Fitting a nanobody to PqqD

Coenzyme PQQ synthesis protein D (PqqD) from Ruminococcus offers a site of strands, helices and loops where nonpolar side chains lie among polar and charged ones. A binder must displace water from this mixed surface while compensating for the hydrogen bonds that the water supplies.

The target sequence is: MKLDPRFLTHETKGEHYMISTSNTSFKGIVKNNETAAFIIECLKSDITESAVVDKLLAEYKDADRKTVERDVTNTISKLRSIGAINE

The starting nanobody sequence is: DVQLVESGGGLVQAGGSLRLSCAASGFNISDLVGYWGRQAPGKGREWVSGIFGDGDSVAYASSVKGRFTISRDNAKNTLYLQMNNLKPEDTALYYCARYEDGGGSDMTFLPAHWGQGTQVTVSS

Co-folded model of the target and the binder:
Amino acid sequence: MKLDPRFLTHETKGEHYMISTSNTSFKGIVKNNETAAFIIECLKSDITESAVVDKLLAEYKDADRKTVERDVTNTISKLRSIGAINE
Amino acid sequence: DVQLVESGGGLVQAGGSLRLSCAASGFNISDLVGYWGRQAPGKGREWVSGIFGDGDSVAYASSVKGRFTISRDNAKNTLYLQMNNLKPEDTALYYCARYEDGGGSDMTFLPAHWGQGTQVTVSS
Repeated sequence: MKLDPRFLTHETKGEHYMISTSNTSFKGIVKNNETAAFIIECLKSDITESAVVDKLLAEYKDADRKTVERDVTNTISKLRSIGAINE
Repeated sequence: DVQLVESGGGLVQAGGSLRLSCAASGFNISDLVGYWGRQAPGKGREWVSGIFGDGDSVAYASSVKGRFTISRDNAKNTLYLQMNNLKPEDTALYYCARYEDGGGSDMTFLPAHWGQGTQVTVSS
């Protein structure tokens, strides 16, 4: 799976945004926390959900795997709901 | 009564410059993410530029980076787009939008409110 290239990311002072740049069904801006922003960065290359989980656990050494798996699944589900994921 | 009114469009030759204005009323432009979008004939709407945070961070679509500059004047409650080195492919209806800060969650979808637009036509 991969982030649709019509979606761009922007970060400033710890604020993370994702912007639809083309005529998509979603017509707004997404404000993301650090975890969601990390997941979206992973998705800029073709990647599996399990590989995203592994990357998060490598970056956040104290993170619980079950919590990370849930966060990754929920984030990807939300991205799919606005058409931001290419399978 | 929230309103966004774009102005400053017109006909210009390639290589020329225009400055677009977006006058806001009913809210403070300083409190929100502001952006410019455009719609070319026969194409969908596309994002052009945004101004974020306290107004000290900006982003641009790759097609306009280095040529366009977004800015905000909080005292005049106005968003600007300075467009330099204009090309025929920049011909479009240009509109500004604002987004309310949604707060709170891991991913927040911020709805947009749009102006009516101002036409920019770039001739060769």

All structures and outcomes here come from computational prediction, and none has been measured at the bench. Residues are numbered sequentially along each chain, not by an antibody scheme. Every mutation is made in the nanobody, whose binding loops are CDR1, CDR2 and CDR3. Each design is built from and compared with the best so far, called the incumbent. The starting nanobody has no reliable predicted placement on the target.

The first design, G53D in CDR2, is expected to make little difference. It adds a carboxylate where there was no side chain, but the nanobody's placement remains uncertain, so no contact can be assigned.

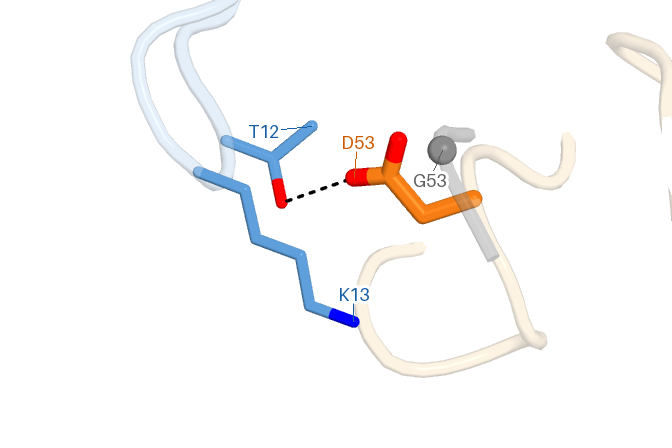
G53D is shown with target T12 and K13, with the old side chain gray, the new one orange and target residues blue in the close-ups. Only one of the repeated predictions is pictured each time, with dashes for its possible hydrogen bonds; the description keeps to bonds found in a majority of the models.

With D101E/T108V in CDR3, predicted binding stays about level. Lengthening an acid while exchanging a hydroxyl for a methyl leaves the complex unsettled.

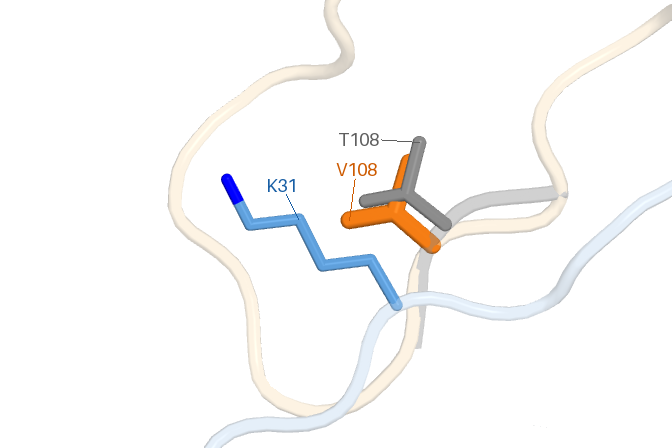
T108V is shown with target K31.

M107I/A112Y, also in CDR3, is expected neither to help nor to hurt. A branched side chain and a new aromatic ring still yield no dependable arrangement.

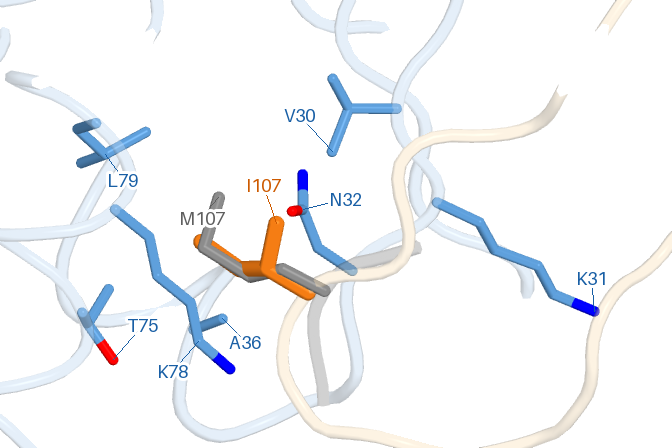
M107I is shown with target residues including V30, T75, K78 and L79.

Y99W in CDR3 leaves the prediction essentially unchanged. The tryptophan rests against target I29, but this contact brings no clear advantage, and the starting sequence remains the incumbent.

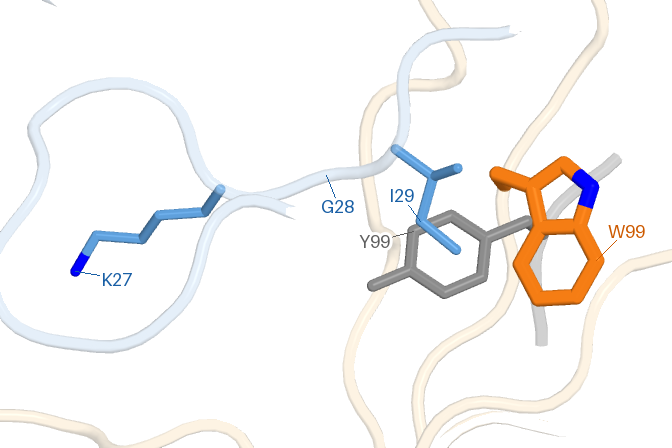
Y99W is shown with target K27, G28 and I29.

D54E/E100D, spanning CDR2 and CDR3, is expected to help and becomes the incumbent. Both mutations keep their charge and alter their reach. Binder E54 only grazes target K13, and binder D100 has no persistent partner on the target, so the contacts do not explain the gain.

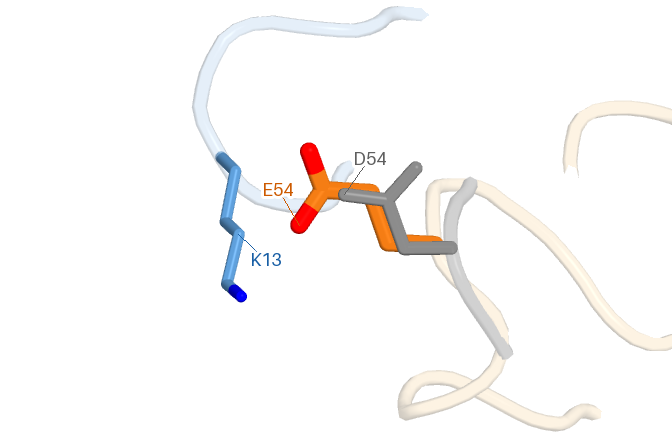
D54E is shown with target K13.

V33I in CDR1 is expected to help greatly and is carried forward. Valine and isoleucine both lie against target Y17, and the extra carbon may fit the ring more snugly. A close approach between binder D101 and target E15 also disappears. Since both are negative, relief of repulsion may contribute.

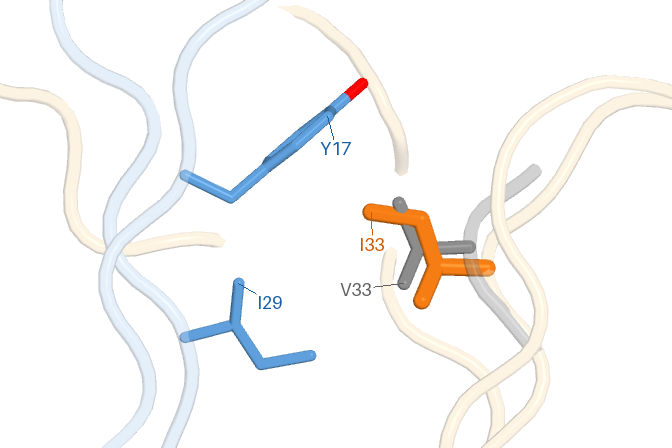
V33I is shown with target Y17 and I29.

The CDR3 pair G102V/S105G is expected to help, and both mutations join the incumbent. Before and after, position 102 merely brushes target K31, as position 105 does target N33. These contacts explain little, although moving a flexible glycine along the loop could favor a more suitable shape.

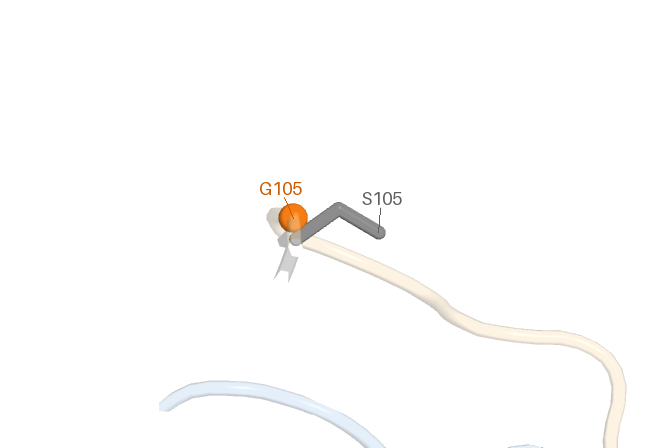
S105G is shown with no target residue near enough to draw.

Y35W/T108Q, in CDR1 and CDR3, is expected to hurt badly. The larger ring at 35 keeps target I29 and reaches I19, while position 108 retains its backbone hydrogen bond to target K31. Elsewhere, binder D101 loses its hydrogen bond and packing with target Y17. Binder D106 gains contacts with target N33, but gives up its salt bridge to target K78 and approaches the like-charged D71. The added bulk may be displacing CDR3.

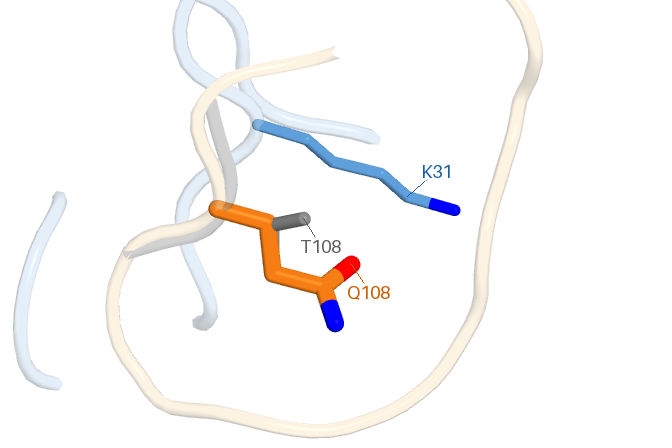
T108Q is shown with target K31.

For T108V alone, no appreciable change is expected, and the incumbent stands. The hydrogen bond to target K31 survives, as it joins backbone to backbone. Valine resembles threonine in shape, and the hydroxyl appears dispensable.

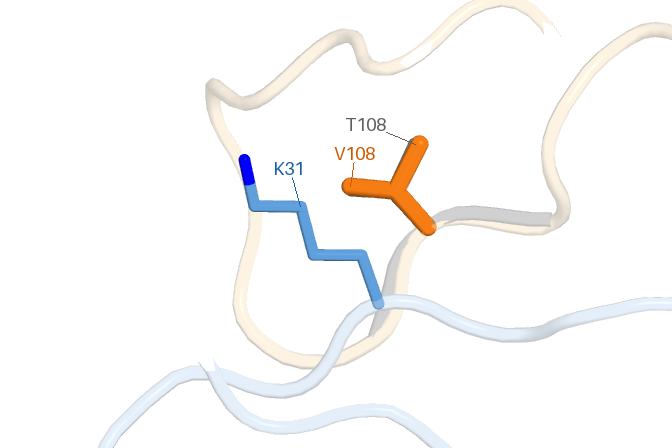
T108V is shown with target K31.

Y99P/D106F in CDR3 is expected to hurt severely, and the complex loses its defined arrangement. In the incumbent, Y99 covers target G28 and I29, while D106 bonds to the backbone of target N33 and pairs with K78. Proline removes the aromatic ring and constrains the backbone, and phenylalanine removes the charge. Either mutation could contribute.

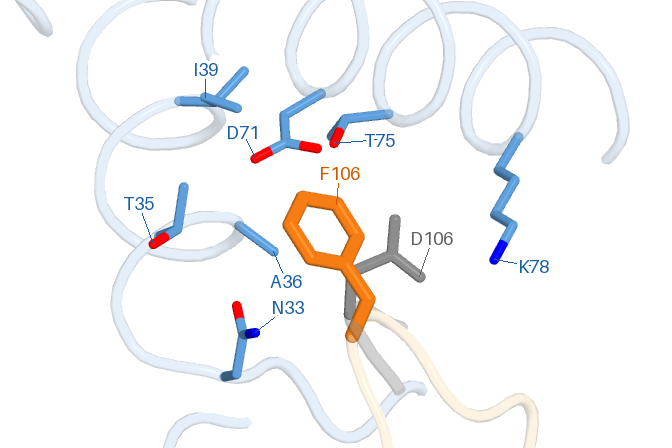
D106F is shown with target residues including N33, A36, D71 and K78.

Combining S57D in CDR2 with D106G in CDR3 is expected to hurt. Position 57 stays against target T12, but its hydrogen bond moves from target H10 to T12. Glycine at 106 keeps the backbone bond to target N33 and offers nothing in place of the salt bridge to K78. Binder L110 also leaves target Y17, so the decline has several possible sources.

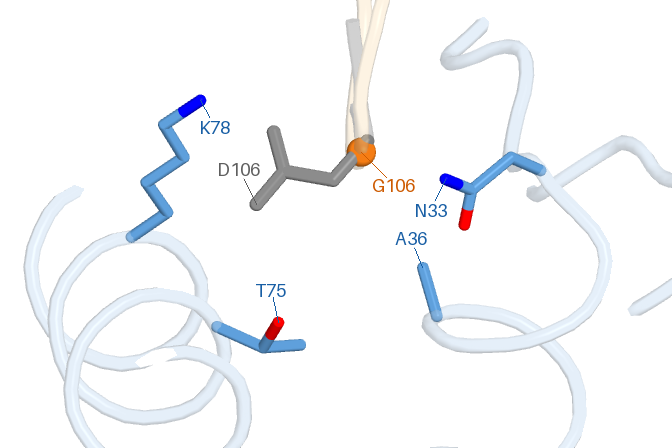
D106G is shown with target N33, A36, T75 and K78.

The CDR2 design F52V/D56Q is expected to hurt greatly, leaving no trustworthy placement. Binder F52 had spanned target H10, Y17 and I19, a surface that valine is probably too small to cover. Binder D56 had no lasting contact, which makes the lost ring the likelier cause, though the pair cannot prove it.

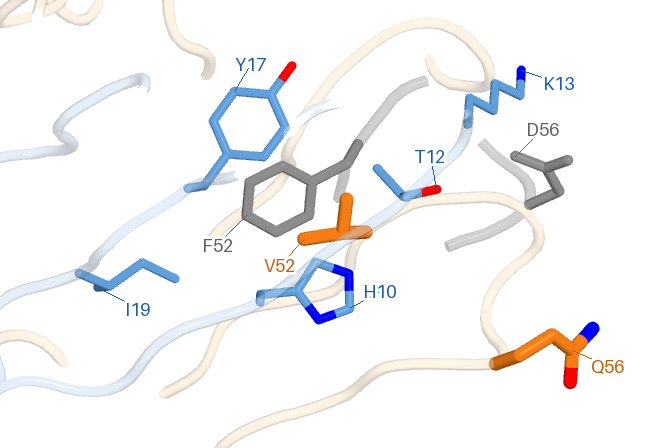
F52V/D56Q is shown with target H10, T12, K13, Y17 and I19.

G53D, now made in the current incumbent, is expected to have little effect and is not kept. Where glycine had no stable contact, aspartate hydrogen bonds to target T12 and lies against T12 and K13. The cost of stripping water from a carboxylate may cancel what these contacts supply.

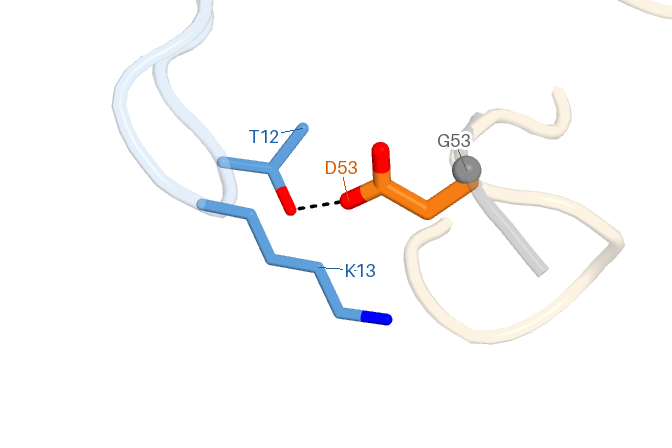
G53D is shown with target T12 and K13.

F52D/S57T in CDR2 is expected to hurt sharply. The nanobody can no longer be placed reliably, putting in doubt the contacts that binder S57 made with target H10 and T12. Threonine preserves a hydroxyl, whereas aspartate puts a charge where a ring met target Y17 and I19. Both designs that replace F52 fare poorly, which suggests that the ring matters.

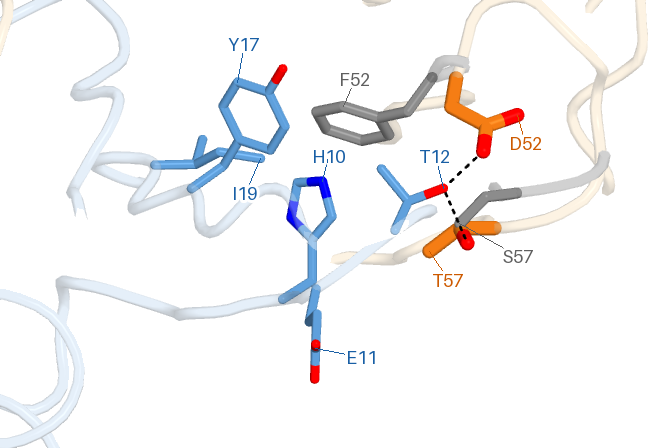
F52D/S57T is shown with target H10, E11, T12, Y17 and I19.

Together, V58T in CDR2 and Y99D in CDR3 are expected to hurt a great deal, and the complex again becomes uncertain. Binder V58 only skimmed target H10, while Y99 covered target G28 and I29. A short acid is probably a poor substitute for a ring on that nonpolar patch.

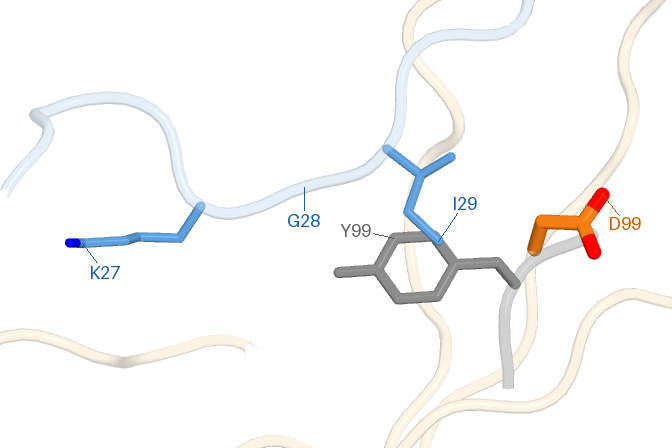
Y99D is shown with target K27, G28 and I29.

Y99N/D101N in CDR3 is expected to hurt heavily. Asparagine at 99 touches target I29 but loses G28. At 101, the salt bridge to target K31 becomes a neutral hydrogen bond, and the hydrogen bond and packing with target Y17 vanish. Binder L110 loses Y17 too. Reduced coverage and lost charge pairing may both be responsible.

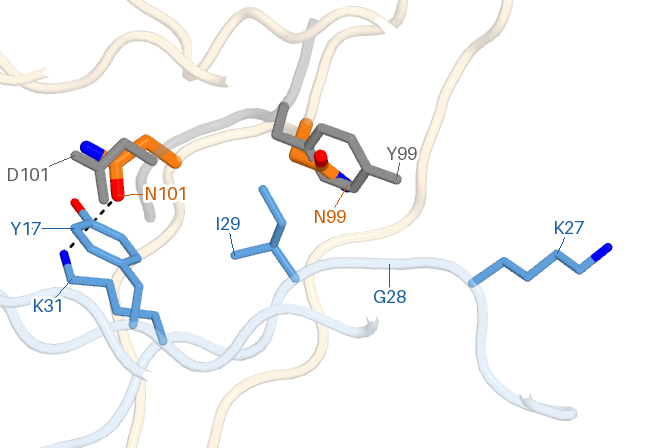
Y99N/D101N is shown with target Y17, K27, G28, I29 and K31.

D106I in CDR3 is expected to leave binding about the same and is not adopted. Isoleucine keeps the backbone bond to target N33 and trades the salt bridge to K78 for packing against target N33, A36 and D71. The salt bridge therefore seems replaceable when other contacts compensate, which the earlier glycine had no side chain to provide.

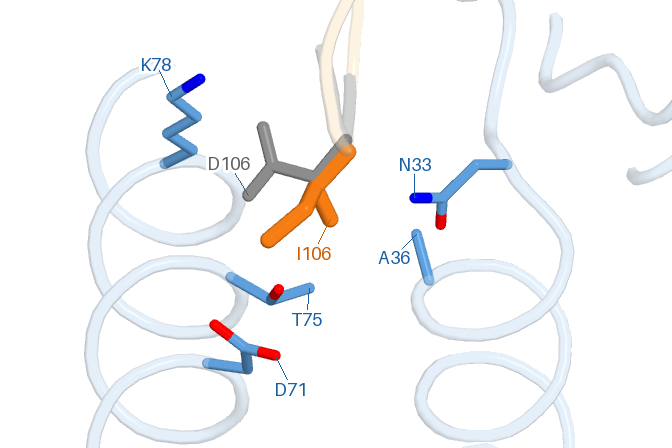
D106I is shown with target N33, A36, D71, T75 and K78.

I33M/G105Q, in CDR1 and CDR3, is expected to hurt severely. Methionine still meets target Y17, glutamine gains a backbone hydrogen bond to target N33, and binder F52 reaches target I29. Yet binder D101 and L110 both lose their hold on Y17. Disruption around that tyrosine plausibly outweighs the gains, though neither mutation can be singled out.

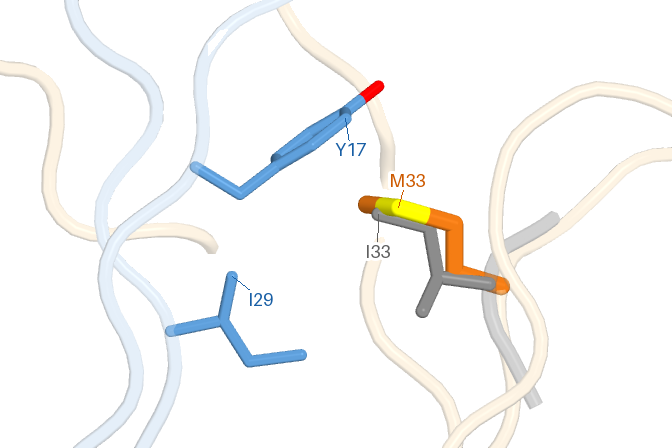
I33M is shown with target Y17 and I29.

The best design overall is V33I/D54E/E100D/G102V/S105G. It has a confidently modelled interface and is predicted to bind far better than the starting nanobody.

Its sequence is: DVQLVESGGGLVQAGGSLRLSCAASGFNISDLIGYWGRQAPGKGREWVSGIFGEGDSVAYASSVKGRFTISRDNAKNTLYLQMNNLKPEDTALYYCARYDDVGGGDMTFLPAHWGQGTQVTVSS

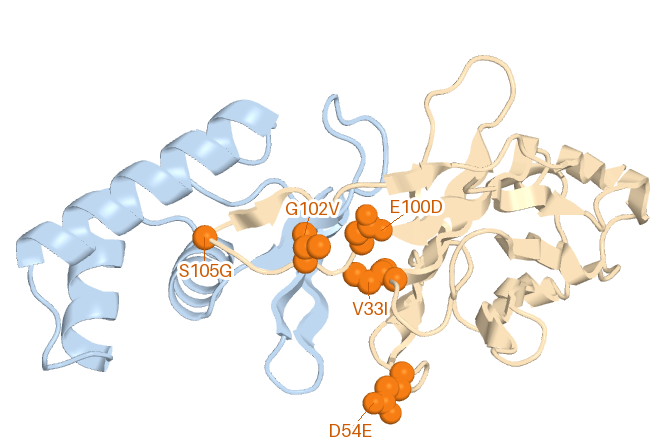
The final complex is shown with the target pale blue, the binder pale orange and side chains that differ from the start as orange spheres.

The predictions favor a binder that covers the target's strands with nonpolar side chains and closely surrounds target Y17. Around that ring, they favor isoleucine over valine at binder position 33, and appear to favor an aromatic ring at 52, leucine at 110 and an aspartate at 101 that also pairs with target K31. Binder Y35 and Y99 cover target I29, and binder S57 supplies a hydrogen bond to target H10.

Along CDR3, binder positions 106, 108 and 110 form backbone hydrogen bonds with target N33, K31 and I29, respectively. Aspartate or isoleucine serves at 106, and threonine or valine at 108. The nonpolar M107 and F109 of the binder lie between target V30 and a helix, while framework W47 meets target L8, I19 and T21, although no design isolates their contributions.

The predictions argue against small or charged replacements for the rings at 52 and 99, and against combinations that pull binder D101 or L110 away from target Y17. These cautions rest on paired mutations, but they suggest that preserving the fit over the target's strands matters more than adding new contacts.